The starting design was a 125-residue nanobody directed at a DUF982 domain-containing protein from Bradyrhizobium, and it sat on the target through its CDR3 loop. The target sequence may represent only one domain of the protein.

Target: MFVVRLKRPNEDFDFKTFDSAKAALARFRAAQKLLIDGGLEGCALFEARAGDAESAVAMVNQGTAVLIDSNLGSGAPPQTSARTA

Starting design: DVQLVESGGGLVNPGGSLRLSCAASGRTISSDAMGWFRQAPGKEREFVVAISGGGSTKDAVSLEGRFTISRDNAKNTVYLQINSLRPEDTAVYYCASDDWLLDYLSPDEDNYDYWGQGTLVTVSS

Modelled complex:
Amino acid sequence: MFVVRLKRPNEDFDFKTFDSAKAALARFRAAQKLLIDGGLEGCALFEARAGDAESAVAMVNQGTAVLIDSNLGSGAPPQTSARTA
Amino acid sequence: DVQLVESGGGLVNPGGSLRLSCAASGRTISSDAMGWFRQAPGKEREFVVAISGGGSTKDAVSLEGRFTISRDNAKNTVYLQINSLRPEDTAVYYCASDDWLLDYLSPDEDNYDYWGQGTLVTVSS
């Protein structure tokens, strides 16, 4: 599975999971453009070897998912945890 | 239980105009990014126009500004105004929505999670 993680201003991490690399990449590219426009503080794309969305997000939060790419906007706060949407 | 239902399709003469509707139920779309796509017979589905949650719009440049999206939040509905209809505009028109990114105007169908079943527009030749 693939996971896109967003950081919105003044919010905890938000997650979306995908079975398809194509769909996950389309969402990550859209998030990158929104980040450039100042609508996000960060975005990241992961691959997680998980059988369901809850397990995939848990792997991201535990640091056991494979980071594919990430971006930070200006003013991104330090983060030590994340939540599923 | 989220549904998007397109309506207003039909047979029209070249040079005419048509307004399509997309009524949403099961969720409020007032802050969603909304898009119109179309699929002509034997072709891949293509982007027509989108509106962001904030009201900004983007259209396909190849369509020469003939297609306009608008939103009526009181009716939980978006519209597609099609002007100067041509035979090549014959297609099934789909409404799509995204409730996750909201402010991104995406021409990529993979950025929309909810889809209608489409309404057929036929422009006589």

All structures and binding effects described here were computed, and none was measured. Residues are numbered sequentially along each chain, without an antibody numbering scheme.

The binder's Trp100 lay against the target's Val4, Leu6, Asp14, Phe15 and Lys16, all on strands, and hydrogen-bonded to Asp14 and, through backbone, to Arg8. Leu101 reached the target's Leu6 and the helical Ala30 and Leu34. Tyr104 rested on the same helix, and Asn111 hydrogen-bonded to the target's Ala26 and Arg27. The binder's aspartates formed salt bridges to the target: Asp98 to Arg27, Asp110 to Lys22, and Asp113 to Lys16 and Arg27.

Each design was made by mutating the best one so far, the incumbent, and was compared with it. Mutations always refer to the binder.

Tyr104His rendered the binder stickier toward the target in the prediction. The CDR3 tyrosine had lain against the target's Ala30 and Lys33 and hydrogen-bonded to the lysine, whereas the smaller histidine held no lasting contact. The contacts did not explain the gain, though they suggested that the bond to Lys33 was dispensable. This design became the incumbent.

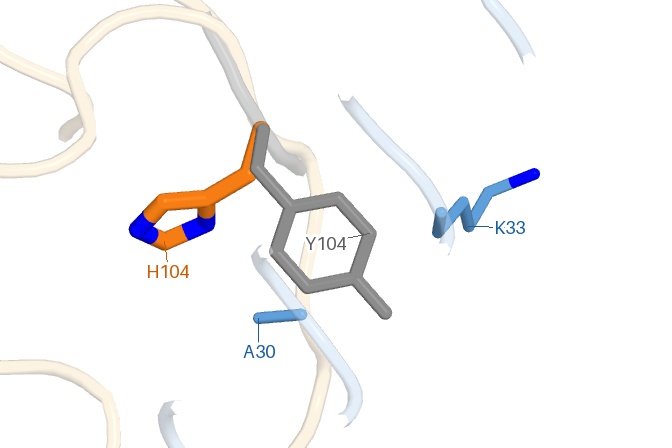
Tyr104His beside the target's Ala30 and Lys33, with the old side chain in gray, the new one in orange and target residues in blue. Each close-up shows one of several predicted models, with close polar atoms joined by dashes; only those that persist from model to model count as bonds in the text.

Judged against the incumbent, Leu101Ile + Asp110Thr + Tyr112Ser conferred greatly diminished predicted binding. Leu101 had nestled against the target's Leu6, Ala30 and Ala31, Asp110 had paired with Lys22, and Tyr112 had grazed Arg27. The variant could not be placed on the target with confidence. It had altered a hydrophobic shape, lost a charge and shed an aromatic ring all at once, so no single mutation could be blamed.

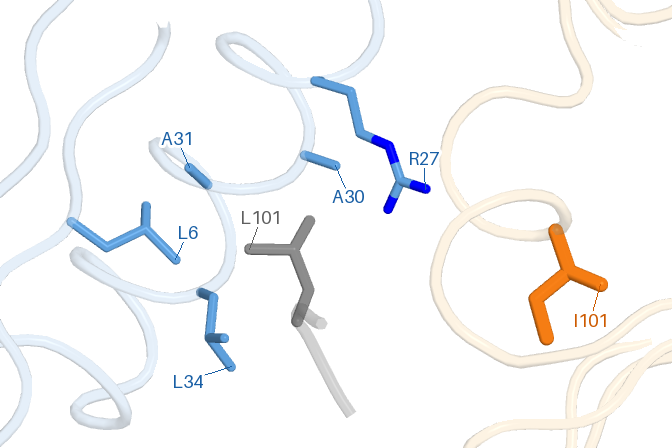
Leu101Ile, overlaid on the earlier pose, with the target's Leu6, Arg27, Ala30, Ala31 and Leu34.

With Trp100Thr, binding was expected to be much poorer. In the incumbent, the tryptophan spread across the target's strand residues, reached Arg27 on the helix and hydrogen-bonded to Asp14. With threonine there was no reliable docked arrangement. A small side chain presumably could not cover the surface that the broad indole ring had occupied.

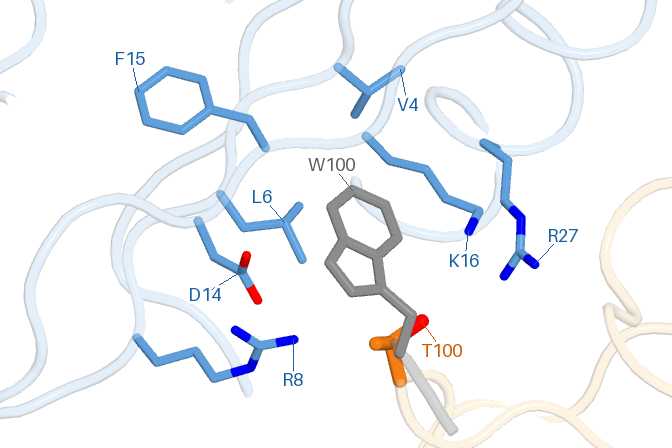
Trp100Thr, overlaid on the earlier pose, with the target's Val4, Leu6, Arg8, Asp14, Phe15, Lys16 and Arg27.

Leu101Tyr + Asp103Leu + Asn111Asp appeared highly detrimental to predicted binding. The mutations enlarged the leucine facing the target's Leu6, Ala30 and Ala31, removed a charge at the edge of Leu34, and replaced the amide that bonded to the Ala26 backbone. Aspartate cannot ordinarily donate a hydrogen bond as asparagine does, but this design could not separate that effect from the others. Its position on the target was uncertain.

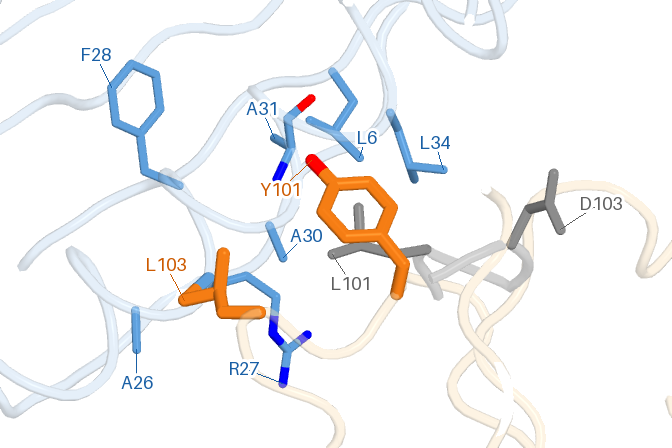
Leu101Tyr + Asp103Leu near the target's Leu6, Arg27, Ala30, Ala31 and Leu34.

According to the structural model, Asn111Gln sharply decreased binding. The asparagine had hydrogen-bonded to the backbone of the target's Ala26, and had both leaned on Arg27 and made a backbone hydrogen bond with it. Glutamine offers the same amide one carbon farther out, yet it gave no dependable complex. The site therefore seemed sensitive to side-chain length.

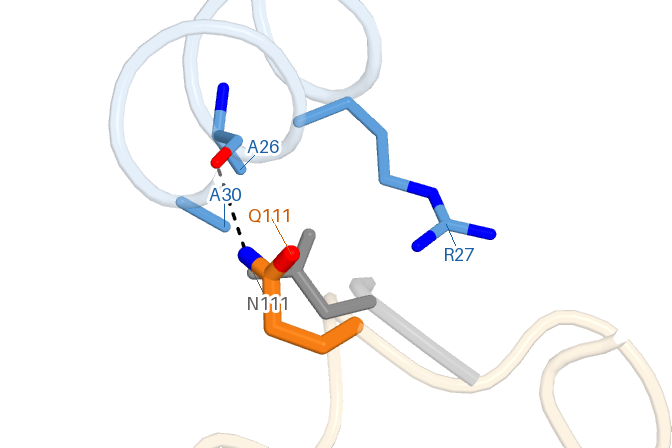
Asn111Gln beside the target's Ala26, Arg27 and Ala30.

Asn111Met left the modelled binder far less sticky. Methionine lay along the target's Ala26, Arg27 and Ala30 and retained the backbone bond to Arg27, but the bond to Ala26 was gone. Elsewhere, Leu101 gained contact with the target's Leu34, and Asp110 made a backbone bond to Arg27. Added nonpolar contact apparently could not substitute for a short, well-placed polar group.

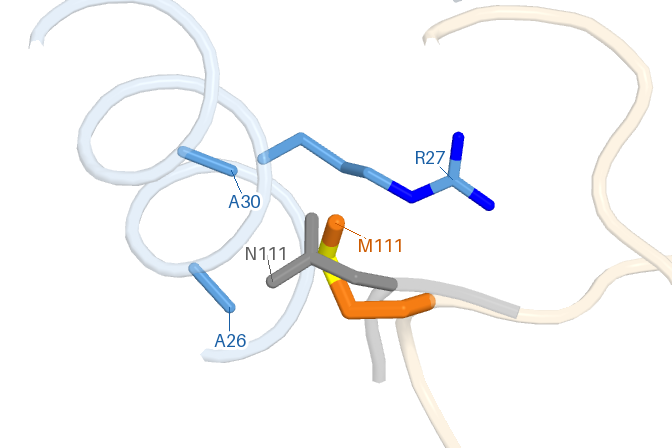
Asn111Met with the target's Ala26, Arg27 and Ala30.

Relative to the incumbent, Leu101Tyr alone brought a steep fall in predicted binding. Where leucine had fitted against the target's Leu6, Ala30 and Ala31, tyrosine produced no credible placement. Its long ring and polar hydroxyl probably suited this compact, nonpolar patch poorly. The mutation was thus sufficient for a large loss without Asp103Leu or Asn111Asp.

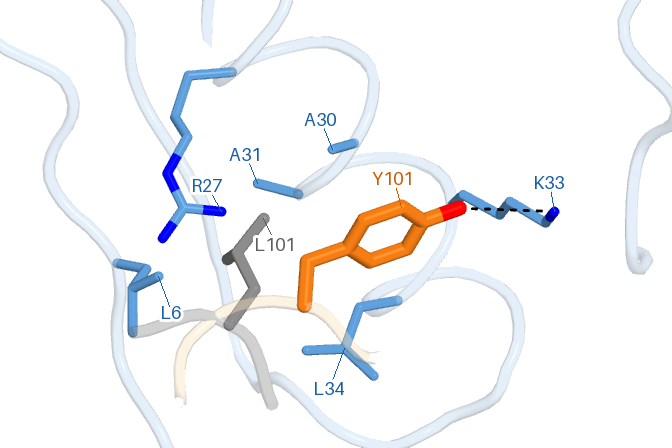
Leu101Tyr among the target's Leu6, Arg27, Ala30, Ala31, Lys33 and Leu34.

With Asn111Gly, predicted binding was poorer. Glycine kept the backbone bond to the target's Arg27 but lost the side-chain contact with it and the bond to Ala26. The binder's Asp103 and His104 settled against the target's Leu34 and Ala30, respectively, and Asp110 gained a backbone bond to Arg27. Removing the side chain cost less than glutamine or methionine had, suggesting that asparagine supplied a useful bond in a place where longer residues fitted badly.

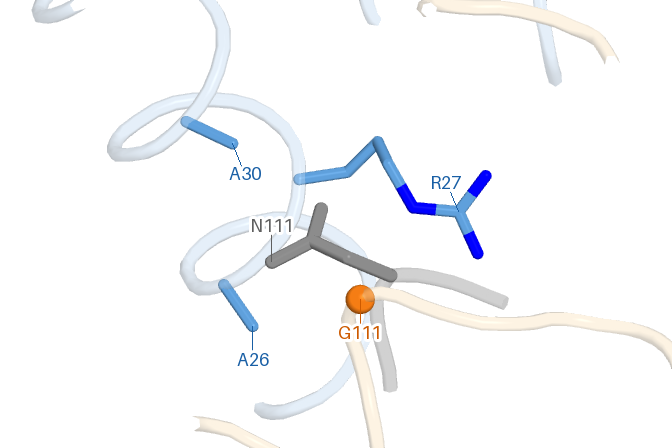
Asn111Gly next to the target's Ala26, Arg27 and Ala30.

Gly53Ser appeared strongly detrimental to binding in the model. Neither residue at this CDR2 position made steady contact with the target. In CDR3, Leu101 gained contacts with the target's Arg27 and Leu34, and His104 with Ala30, which did not account for a loss. Glycine permits backbone shapes that other residues resist, so an indirect effect on the loops was possible.

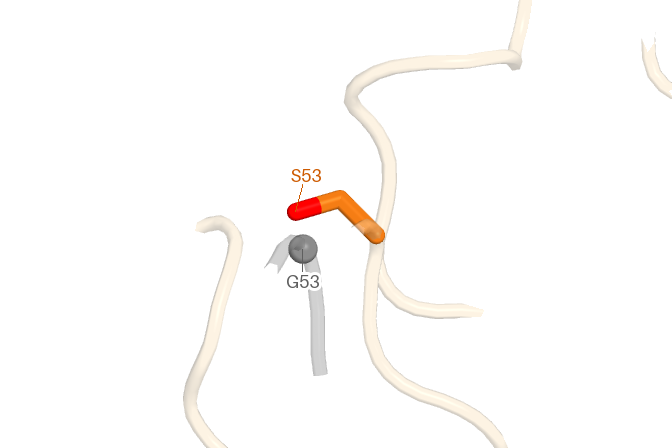
Gly53Ser, with no target residue close enough to be drawn.

The structural model indicated that Asp103Gly decreased binding. The CDR3 aspartate had only brushed the target's Leu34, and glycine lost even that. New interactions appeared between Leu102 and the target's Arg8, His104 and Leu34, and Asn111 and the Arg27 backbone. These left the decline unexplained, although glycine may have made the loop too flexible.

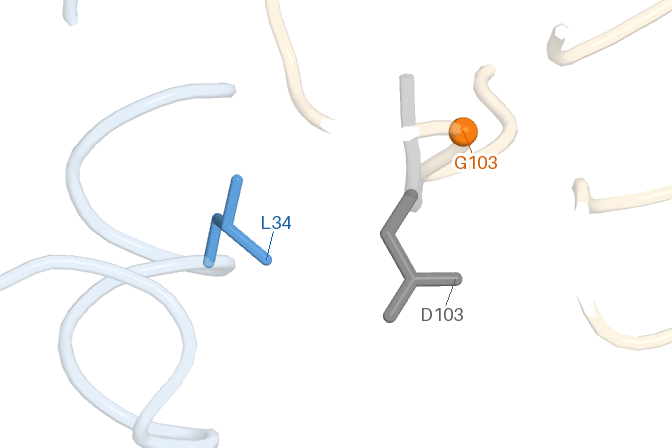
Asp103Gly near the target's Leu34.

Asp110Gln was predicted to make the binder much less sticky. The aspartate had formed a salt bridge with the target's Lys22 while resting against Ala23. Glutamine is longer and neutral, and with it the binder found no convincing position. The result was consistent with a need for a short, negatively charged residue opposite the lysine.

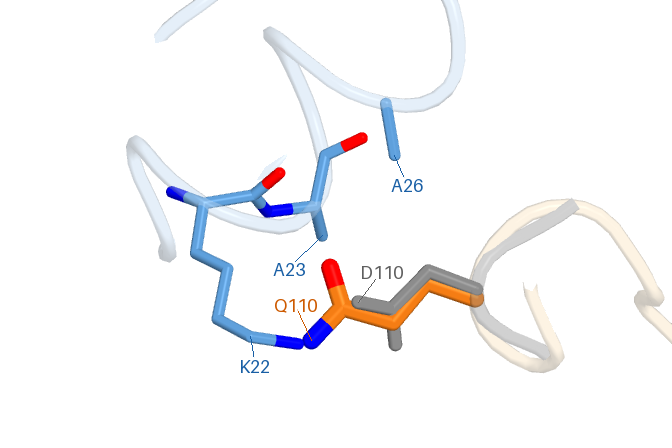
Asp110Gln, overlaid on the earlier pose, with the target's Lys22, Ala23 and Ala26.

Judged against the incumbent, Ser52Asn conferred improved predicted binding. This CDR2 position had no persistent contact with the target before or after, but the binder's Leu101 and Asp103 both gained contact with the target's Leu34. The benefit may have come indirectly through the seating of CDR3, though similar contacts had also appeared in poorer designs. The variant became the incumbent, carrying Asn52 and His104.

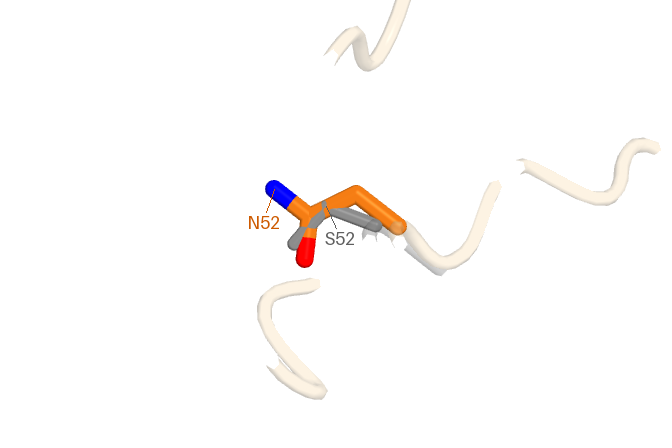
Ser52Asn, with no target residue near enough to show.

With Trp100Ile, binding was likely to be far poorer by the model's estimate. The tryptophan's broad contact with the target's strands and Arg27 gave way to a complex that could not be reliably modelled. Isoleucine is hydrophobic, but like threonine it is branched and much smaller than tryptophan. The position seemed to need the large flat ring, its hydrogen bond to the target's Asp14, or both.

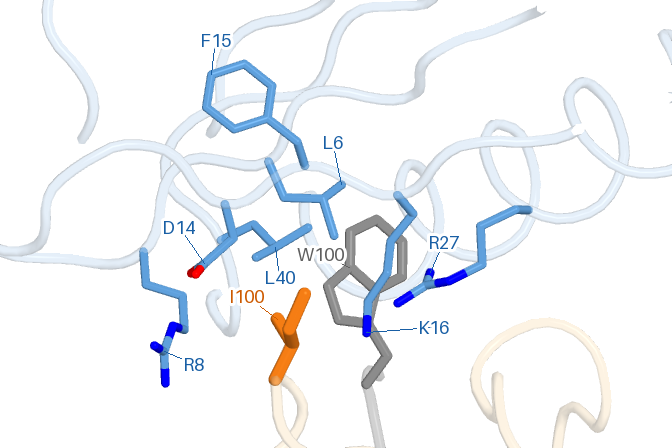
Trp100Ile with the target's Leu6, Arg8, Asp14, Phe15, Lys16, Arg27 and Leu40.

Thr28Ser + Leu102Pro + His104Phe appeared beneficial to predicted binding. Positions 28, in CDR1, and 102, in CDR3, stayed out of regular contact with the target. Histidine had only skimmed the target's Arg27 and Leu34, whereas phenylalanine lay against Ala30, Lys33 and Leu34. Some contacts with the target were lost: Leu101 with Ala31, Asp103 with Leu34, and the side-chain contact of Asn111 with Arg27. A nonpolar ring plausibly suited this helix face, and proline may have stiffened the loop, but neither effect was isolated. All three mutations were carried into the new incumbent.

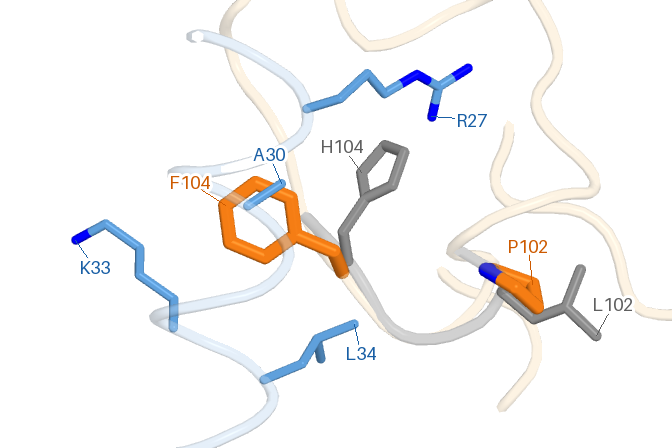
His104Phe + Leu102Pro with the target's Arg27, Ala30, Lys33 and Leu34.

According to the structural model, Leu101Phe decreased binding. Phenylalanine kept leucine's contacts with the target's Leu6, Ala30 and Leu34 and added Arg27 and Ala31, while the binder's Asp110 picked up Ala26. As with tyrosine, the ring was perhaps too bulky for the space between strand and helix, so touching more residues did not mean a better fit.

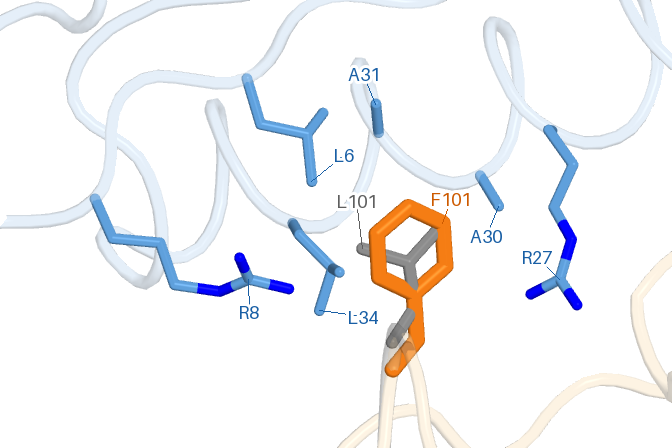
Leu101Phe among the target's Leu6, Arg8, Arg27, Ala30, Ala31 and Leu34.

Trp100Tyr + Leu101Asp + Tyr112Glu rendered the binder far less sticky in the calculation. The mutations shrank the ring covering the target's strands, put a charge where leucine had met Leu6, Ala30 and Leu34, and replaced a tyrosine at the fringe of Arg27. No trustworthy pose emerged. Burying an aspartate among nonpolar residues is generally costly, but its share of this loss was unknown.

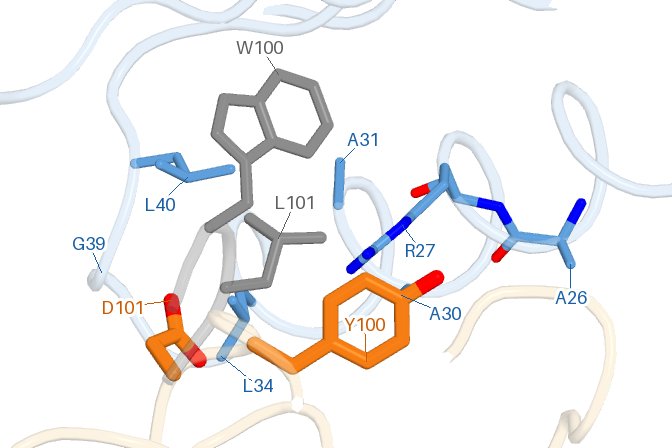
Trp100Tyr + Leu101Asp, overlaid on the earlier pose, with target residues including Arg27, Ala30, Ala31 and Leu34.

Compared with the incumbent, Asp113Arg conferred greatly diminished predicted binding. The aspartate had bridged the target's Lys16 and Arg27, linking the binder to both a strand and the helix. With arginine, the docking became uncertain. The reversal probably replaced attraction with repulsion, while also adding bulk.

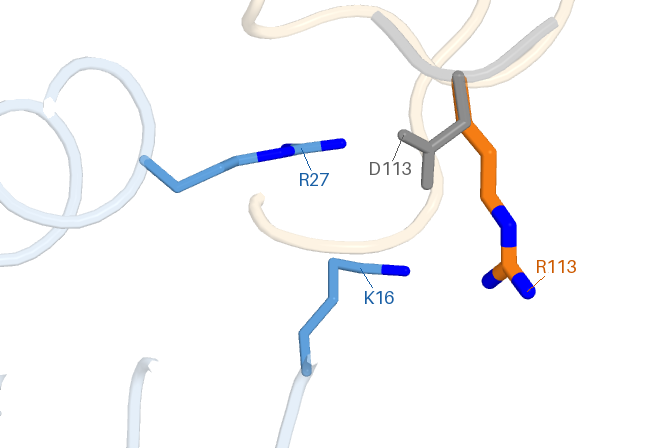
Asp113Arg, overlaid on the earlier pose, with the target's Lys16 and Arg27.

With Asp98Tyr + Asp108Asn + Tyr112Gly, binding was expected to be much poorer. Asp98 had formed a salt bridge with the target's Arg27, while Asp108 and Tyr112 had only glancing contact with Ala26 and Arg27, respectively. The variant had no well-defined position on the target. Losing the salt bridge was a plausible cause, but the other mutations could also have disturbed CDR3.

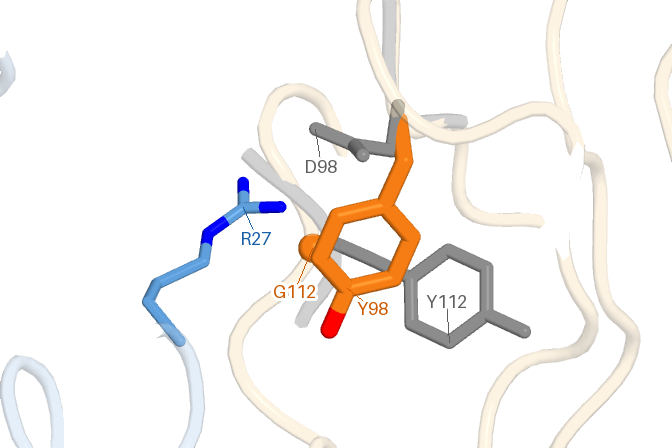
Asp98Tyr + Tyr112Gly, overlaid on the earlier pose, with the target's Arg27.

The best design overall was the starting nanobody with Thr28Ser + Ser52Asn + Leu102Pro + Tyr104Phe, the last reached by way of histidine. It was predicted to bind far better than the start, with moderate confidence in the modelled interface.

Final design: DVQLVESGGGLVNPGGSLRLSCAASGRSISSDAMGWFRQAPGKEREFVVAINGGGSTKDAVSLEGRFTISRDNAKNTVYLQINSLRPEDTAVYYCASDDWLPDFLSPDEDNYDYWGQGTLVTVSS

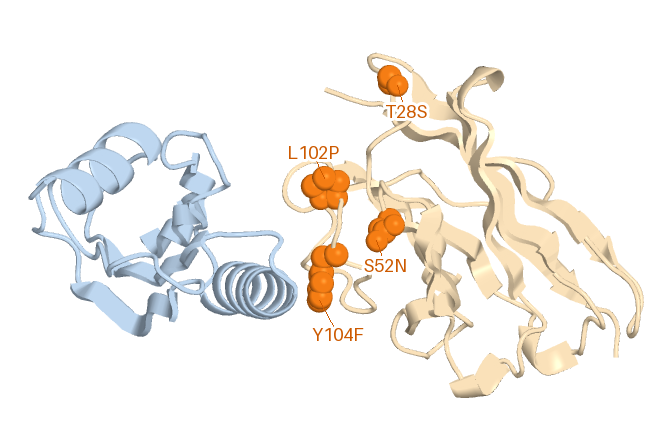
The whole final complex, with the target in pale blue, the binder in pale orange and side chains that differ from the start as orange spheres.

For this target, the predictions favored a CDR3 with a hydrophobic core and acidic partners for the surrounding basic residues. They favored tryptophan at binder position 100 to cover the strands and bond to the target's Asp14, and leucine at 101 to fit against Leu6, Ala30 and Leu34. At 111 they preferred asparagine's short amide, bonded to the target's Ala26 backbone. Aspartates at 110 and 113 met the target's Lys22 and its Lys16 and Arg27, respectively, and Asp98 also paired with Arg27, although it was never tested alone. Position 104 was more tolerant, with phenylalanine lying on the target's Ala30, Lys33 and Leu34 in the best combination.

The predictions disfavored small residues at binder position 100, aromatic rings at 101, longer side chains or glycine at 111, and neutralizing Asp110 or reversing the charge of Asp113. They also favored keeping Gly53 and Asp103 and adopting Asn52, so positions with little or no contact of their own still mattered.